Biochemist: The site on this NlpC/P60 domain-containing protein from Aneurinibacillus is built largely from loops, with aromatic, aliphatic and charged side chains close together. How does a 66-residue minibinder complement such a mixed surface?

The target sequence is: MKKNFKAVTASLLTAGILLGGMAAPMQAEAADISAKYGSTLNISNESRVIDNIINTGKGLIGKAKYRHAYVPGKYMDCSGFIYYIFKKNGININTLDDDKQVKLGSYVPKNQLKKGDLVFFSTKKNKWDITHVGIYIGSGKILHMANTKYNVTISSLNSSWYKKYYVTARRVVK

The starting binder is: MDEDNPEDRDLPPGGRLYALMYRLRRQLKRRPSPANKAEDRRLAFRYARRLGISRAETAKLWDLMF

Folding the sequences together gives this model.
């Protein structure tokens, strides 16, 4: 099997249809850009890409459900949701494990949060045993796959639970 | 560990594999060692084979999870 594009997922990449001969729109089939541990990626049009990531996540409100599973766009846990919304927008964060997601990018002080920053929480004695993650959307709010009751939702960082269990934030792209 | 969890029966094969790997990762966290990780990996690949998931796809998911 031979493919012209690594990122193309359309069923017409193979037999019976000319590769490239589809003359189909060649939109958004750029190769994934991989997130880095310990440093922030510089990307072109980062504000627009971040808005698209957030809009992808907002589009799952009322549609995707919380589960300790990964069925992209349908059943996800908190870290799977983060992986999914970045992946849909061309950024591979390389892990479905929140204990590794917390090592991506560069540290961000809480008072310097910007849209797109990942925010991490823990209810454990060892706070670096991460138990939850969301994406900051501005105005003191995160978008996240919260739990089985709310699923994908927006929550305030100023509410008691999120203040109490806040651990750190990471900037993956800038 | 029982590879087939009744709570996962409504999931497609990939979702079932993730759910197993998630449980293995939680257990490994409590008893971390290279030997336990290797055993968990072998179990995950055996289960994936029974589900009809290729070795390549299983390896991708394993690397994302571990």
């Amino acid at each position: 099997m031979k493919k012209n594009f690594k990122a193309v997922t359309a069923s017409l990449l193979t037999a019976g249809i000319l590769l490239g001969g589809m003359a189909a729109p060649m939109q958004a089939e750029a190769a994934d850009i991989s997130a880095k541990y310990g440093s922030t990626l510089n990307i072109s049009n980062e504000s627009r890409v971040i808005d698209n990531i957030i809009n992808t996540g907002k589009g799952l409100i009322g549609k995707a459900k919380y589960r300790h599973a990964y069925v992209p766009g349908k059943y996800m846990d908190c870290s799977g949701f983060i992986y999914y919304i970045f992946k849909k927008n061309g950024i591979n964060i390389n892990t479905l494990d929140d204990d590794k997601q917390v090592k991506l990018g560069s540290y961000v002080p809480k008072n310097q949060l910007k849209k797109g920053d990942l925010v991490f929480f823990s209810t454990k004695k060892n706070k670096w045993d991460i138990t939850h993650v969301g994406i900051y959307i501005g105005s003191g709010k995160i978008l996240h796959m919260a739990n089985t009751k709310y699923n994908v939702t927006i929550s305030s960082l100023n509410s008691s639970w999120y203040k109490k269990y806040y651990v750190t934030a990471r900037r993956v792209v800038k | 560990m029982d590879e087939d969890n009744p709570e996962d029966r409504d999931l497609p094969p990939g979702g079932r594999l993730y759910a197993l790997m998630y449980r293995l990762r939680r257990q490994l966290k409590r008893r971390p060692s290279p030997a336990n990780k290797a055993e968990d990996r072998r179990l995950a690949f055996r289960y994936a084979r029974r589900l009809g998931i290729s070795r390549a796809e299983t390896a991708k998911l394993w690397d994302l999870m571990f």

Structural biologist: Every structure here is a model, and every effect on binding comes from computation rather than experiment. The binder meets the site with an N-terminal loop, helix 1, helix 3 and its last residue. Each variant is made from, and compared with, the best design so far, which we call the reference.

Biochemist: In the binder's loop, D8 grazes target R67 and D10 forms a salt bridge with it. L61, in helix 3, brushes target L96. Is D8E, D10Q and L61F together affinity-enhancing, affinity-reducing or affinity-neutral?

Structural biologist: Affinity-reducing, by prediction. None of the new residues holds a steady contact. The binder shifts, gaining polar contacts with target L96 and D97, while its E7 and L11 let go of target R67. The loop's loosened grip on that arginine is the likely cost.

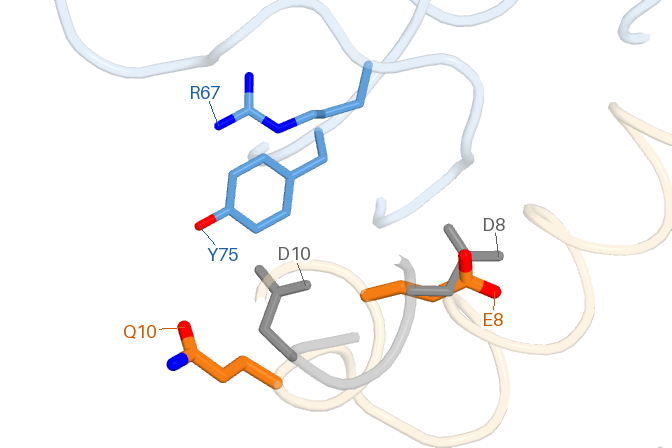
D8E and D10Q near target R67 and Y75, with old side chains gray, new ones orange and target residues blue. Each close-up shows one of several predicted models, with close polar atoms joined by dashes; the description keeps to bonds found in a majority of the models.

Biochemist: Binder D8 only skims target R67, as A19 in helix 1 does target H68. Gain, loss or no change from D8W with A19G?

Structural biologist: A predicted loss. The pose shifts, but both contacts stay marginal and don't explain the result. Glycine may make helix 1 less stable.

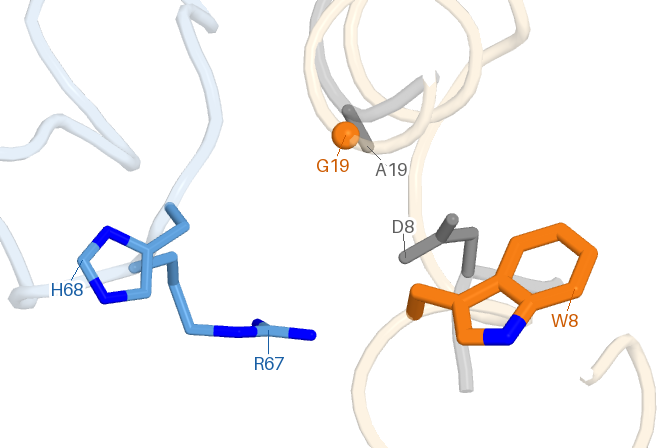
A19G and D8W beside target R67 and H68.

Biochemist: On helix 1, Y18 rests against target H68, A69, Y70 and L96 and hydrogen-bonds to target D77. Binder Y22 hydrogen-bonds to target H68, and binder R25 pairs with target D97. What do Y18F, Y22E and R25E do to complex formation?

Structural biologist: It is predicted to be strongly disfavoured, and no reliable pose emerges. Removing a hydroxyl and bringing two carboxylates toward the target's aspartates plausibly replaces attraction with repulsion.

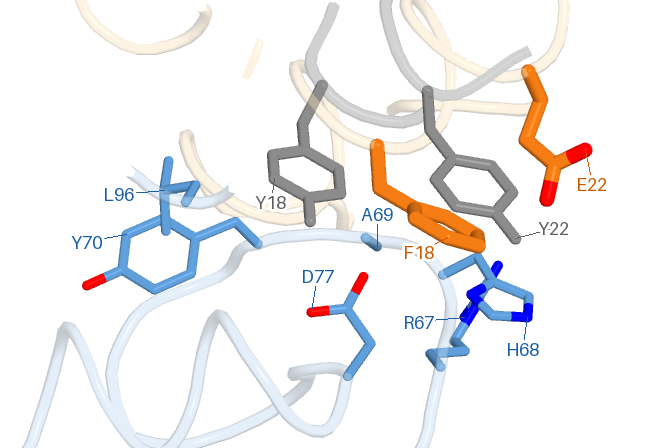
Y18F and Y22E overlaid on the reference pose, near target H68, A69, Y70, D77 and L96.

Biochemist: G15, in helix 1, lightly touches target A69, Y70 and V71. Binder Y22 bonds to target H68, and M65 in helix 3 leans on target L96. Up, down or flat for binding with G15F, Y22H and M65F?

Structural biologist: Sharply down in the prediction, with the binder's placement uncertain. A ring may not fit where glycine lies so near the target, though the other mutations could contribute.

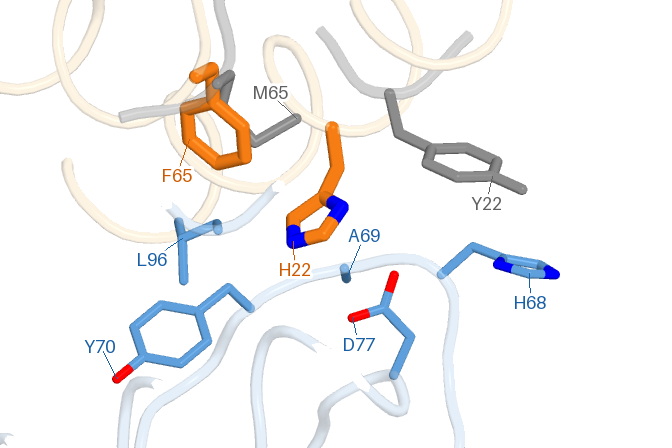
Y22H and M65F with target H68, A69, Y70, D77 and L96.

Biochemist: In the loop, D10 pairs with target R67, while L11 lies against target R67, A69 and Y75. What consequence do D10R and L11F have for binding?

Structural biologist: Modelled binding becomes much weaker. F11 keeps leucine's partners and adds target V71, but R10 puts a positive charge beside target R67. The binder shifts, losing the links from its E7 to target R67 and its K29 to target D129. I suspect charge repulsion.

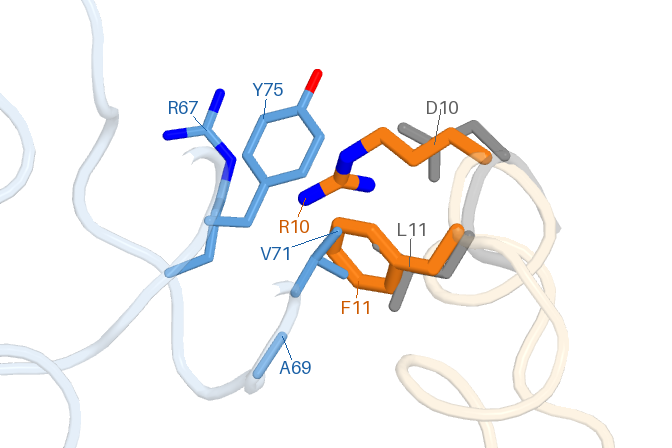
L11F and D10R among target R67, A69, V71 and Y75.

Biochemist: G14 in helix 1 and L61 and D63 in helix 3 make glancing contact with target Y70, L96 and N94, respectively. Following G14E, L61N and D63R, how does the binder compare with the reference?

Structural biologist: It is predicted to bind better and becomes the reference. E14 and N61 have no steady contacts, and R63 only skims target N94. The pose shifts, however: binder Y18 gives up target H68 and D77, while binder Y22 trades its hydrogen bond to H68 for one to D77 and settles against target A69 and D77. The benefit may come from this reseating, but no single mutation can be credited.

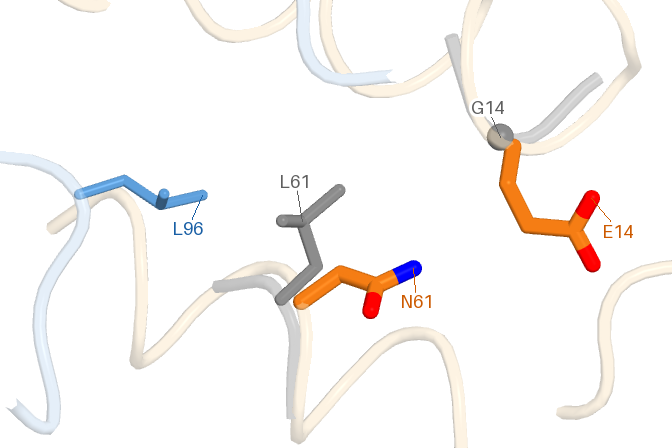
L61N and G14E, shown with target L96.

Biochemist: Binder G15 lies near target A69 to V71, binder R25 pairs with target D97, and binder M65 rests on target L96. How would you categorise G15M, R25D and M65N?

Structural biologist: As strongly affinity-reducing in the computation, with no dependable pose. Crowding at position 15, an acid facing target D97 and lost hydrophobic contact are all plausible causes.

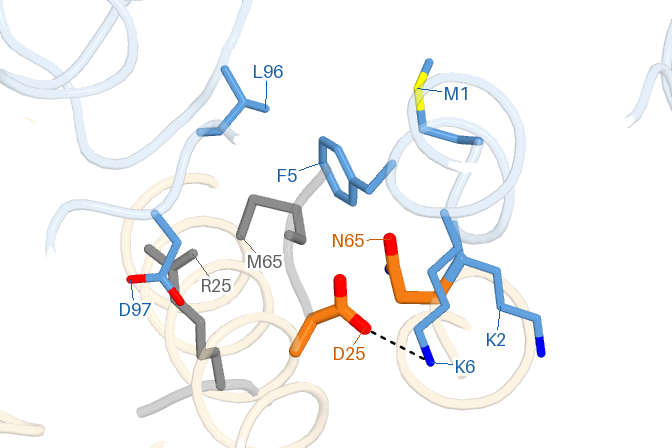
R25D and M65N, shown with target M1, K2, F5 and K6.

Biochemist: L24, in helix 1, has no lasting target contact, whereas M65 sits against target L96. Gain, loss or no change from L24M with M65V?

Structural biologist: A computed gain, so both mutations join the reference. V65 only brushes target L96 and D97. Binder Y22 loses target D77, and binder L64 loses its backbone hydrogen bond to target T95. These contacts don't explain the improvement, and either mutation could be responsible.

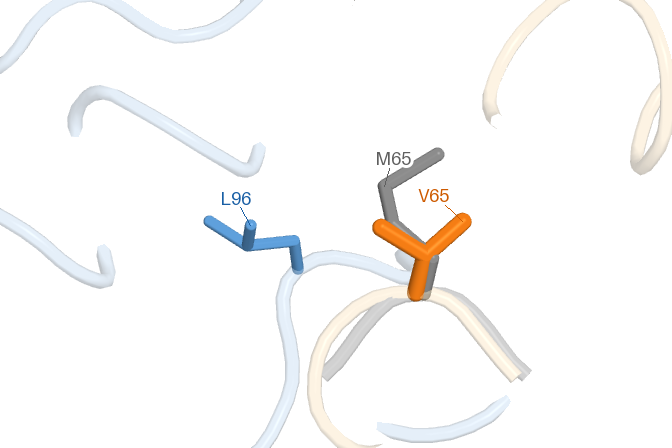
M65V beside target L96.

Biochemist: Binder R25 now lies against target D97 and hydrogen-bonds to the backbone of target L96. Binder G15 skims target A69 to V71, and binder R63 skims target N94. Predict the effect of G15A, R25L and R63K on complex formation.

Structural biologist: It is predicted to be heavily disfavoured. A15 still touches lightly, K63 has no steady partner, and binder K29 gains a salt bridge with target D98. L25 stays against target D97, but its side chain cannot donate arginine's hydrogen bond, which may be the main cost.

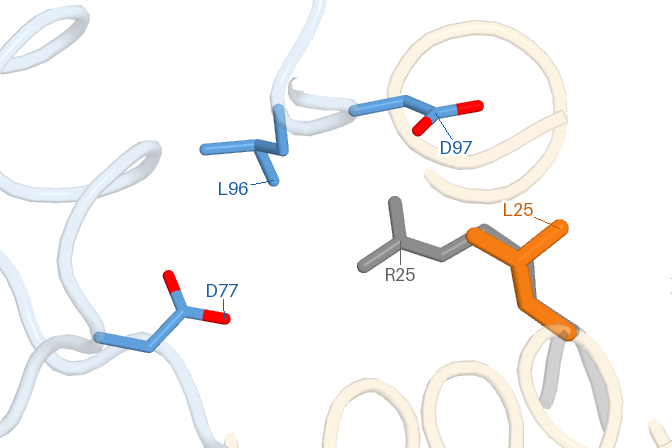
R25L near target D77, L96 and D97.

Biochemist: Binder D10 bridges to target R67, and binder Y22 nestles against target H68 and A69. Up, down or flat with D10Q and Y22L?

Structural biologist: Predicted binding is far down. L22 keeps both partners and adds a backbone hydrogen bond to target H68, while Q10 merely grazes target R67 and Y75. Binder D8 takes up a salt bridge with R67, apparently too little to offset losing the original pairing, the aromatic ring, or both.

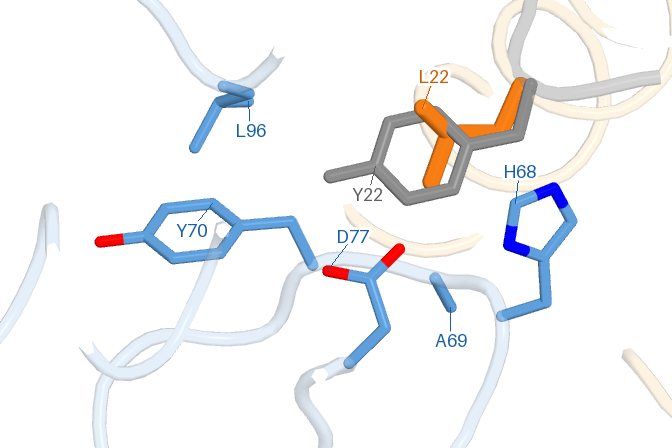
Y22L among target H68, A69, Y70, D77 and L96.

Biochemist: P12, in the binder's loop, rests on target V71, and binder A19 just reaches target H68 and A69. What do P12F and A19L mean for binding?

Structural biologist: It is expected to become much weaker, and the binder cannot be placed with confidence. Proline's rigidity may shape the loop, and either larger side chain could crowd the interface.

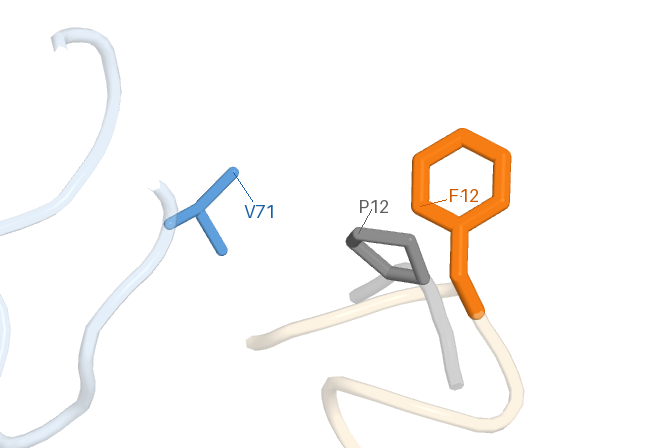
P12F overlaid on the reference pose, beside target V71.

Biochemist: Binder G15 borders target A69 to V71, and the terminal F66 makes a backbone hydrogen bond to target K100. Following G15M and F66Q, how does the binder compare?

Structural biologist: It is predicted to bind far worse than the reference, with no trustworthy pose. Glutamine could in principle keep a backbone bond, so I suspect bulk at position 15, though that mutation isn't isolated.

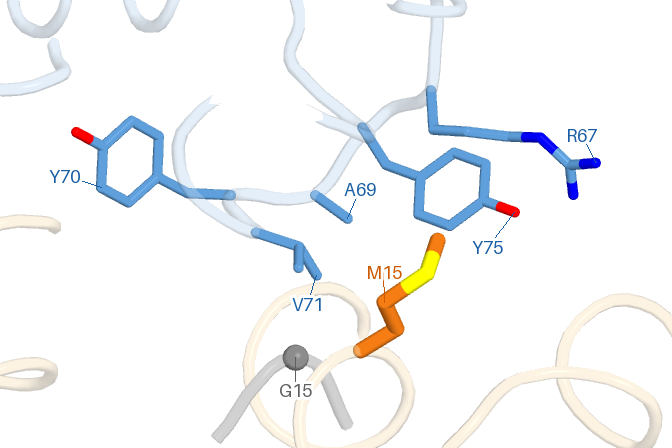
G15M with target R67, A69, Y70, V71 and Y75.

Biochemist: E7, in the binder's loop, has a backbone hydrogen bond to target R67. Binder Y22 contacts target H68 and A69, and binder R63 grazes target N94. Are E7K, Y22F and R63E together affinity-enhancing, affinity-reducing or affinity-neutral?

Structural biologist: About affinity-neutral, as modelled, so the reference stays. K7 keeps the backbone bond and E63 the faint contact. F22 holds tyrosine's partners and adds target L96, while binder Y18 picks up target A69. The hydroxyl at position 22 seems dispensable in this pose.

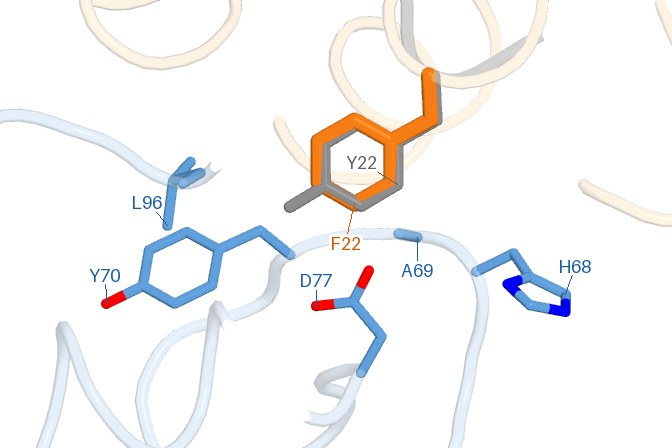
Y22F near target H68, A69, Y70, D77 and L96.

Biochemist: L64, in helix 3, nestles among target Y83, N94 and L96, bonding backbone to backbone with L96. Binder E7 bonds to target R67, and binder L11 lies on target R67 and Y75. Gain, loss or no change from E7T, L11E and L64G?

Structural biologist: A large predicted loss, leaving the pose unresolved. Removing both leucines probably strips hydrophobic packing from two separate parts of the interface.

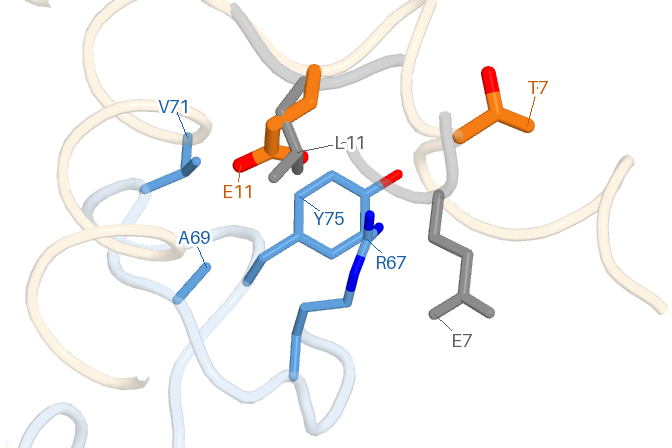
L11E and E7T overlaid on the reference pose, with target R67, A69, V71 and Y75.

Biochemist: With those leucines making the same contacts, and binder G15 beside target A69 to V71, what do you predict for complex formation with L11K, G15W and L64K?

Structural biologist: It is predicted to be greatly disfavoured, and no convincing arrangement appears. Lysine's charge is costly to bury where leucine fits, and tryptophan may be too large for position 15.

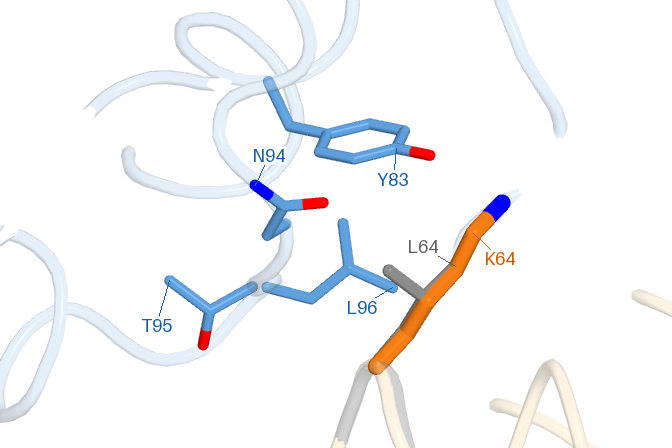
L64K overlaid on the reference pose, among target Y83, N94, T95 and L96.

Biochemist: Binder A19 brushes target H68 and A69. Binder R25 engages target L96 and D97, which binder V65 touches lightly. Up, down or flat with A19L, R25N and V65N?

Structural biologist: Computed binding goes steeply down, without a reliable pose to inspect. Asparagine may lack the reach needed at position 25, and leucine may again crowd position 19.

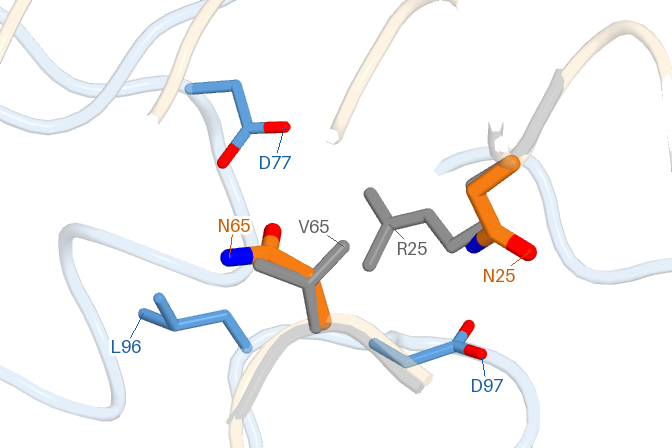
R25N and V65N overlaid on the reference pose, near target D77, L96 and D97.

Biochemist: Binder E7 bonds through its backbone to target R67, R50 in helix 2 has no steady partner, and binder V65 skims target L96 and D97. What consequence follows from E7F, R50E and V65R?

Structural biologist: Predicted binding becomes much weaker. F7 keeps the backbone bond, and R65 gains a salt bridge with target D77, lies against target L96 and hydrogen-bonds to its backbone. Binder R25 loses its own bond to that backbone, though it gains a salt bridge with target D97, and binder Y22 leaves target A69. The new arginine may compete with R25, so added contacts need not help.

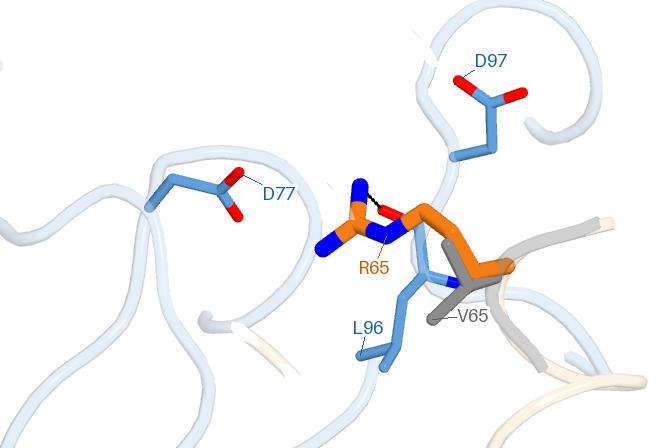
V65R with target D77, L96 and D97.

Biochemist: Binder R25 bonds to the target L96 backbone and rests on target D97, while binder L64 sits among target Y83, N94 and L96. Following R25H and L64M, how does the binder compare?

Structural biologist: It is expected to bind worse than the reference. M64 keeps leucine's contacts and adds target T95. H25 hydrogen-bonds to target D97 instead of L96, and binder K29 swaps target D97 for D129. Histidine, shorter and mostly neutral, is probably an incomplete substitute for arginine.

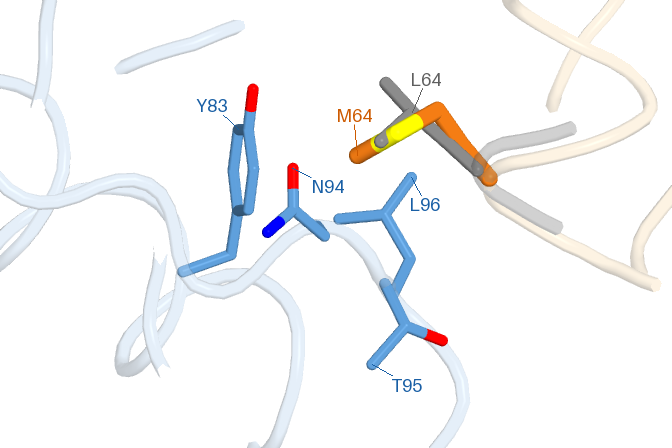
L64M among target Y83, N94, T95 and L96.

Biochemist: Which design comes out best overall?

Structural biologist: The one carrying G14E, L24M, L61N, D63R and M65V. It is predicted to bind far better than the start, with a confidently modelled interface. Its sequence is: MDEDNPEDRDLPPEGRLYALMYRMRRQLKRRPSPANKAEDRRLAFRYARRLGISRAETAKNWRLVF

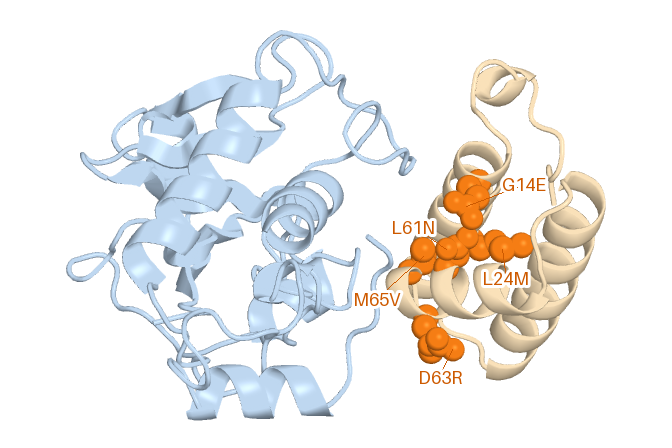
The whole final complex, with the target pale blue, the binder pale orange and side chains that differ from the start as orange spheres.

Biochemist: So what does this target want from a binder?

Structural biologist: The predictions favour keeping the central contacts and varying the margins, although grouped mutations make each assignment an inference. In the binder's loop, they favour acidic D10 facing target R67, hydrophobic L11 against target R67 and Y75, and P12 on target V71. Position 7 bonds through its backbone, so its side chain seems freer.

On helix 1, they favour Y18 against target Y70 and L96, tyrosine or phenylalanine at 22 against target H68 and A69, a long hydrogen-bond donor in R25, and positive K29 for target D97 and D99. At the C-terminal end, they favour hydrophobic L64 among target Y83, N94 and L96, a modest nonpolar residue at 65, and the F66 backbone reaching target K100. They argue against bulk at binder positions 15 and 19, charge at 11, 64 and 65, and giving up either the acid at 10 or the arginine at 25.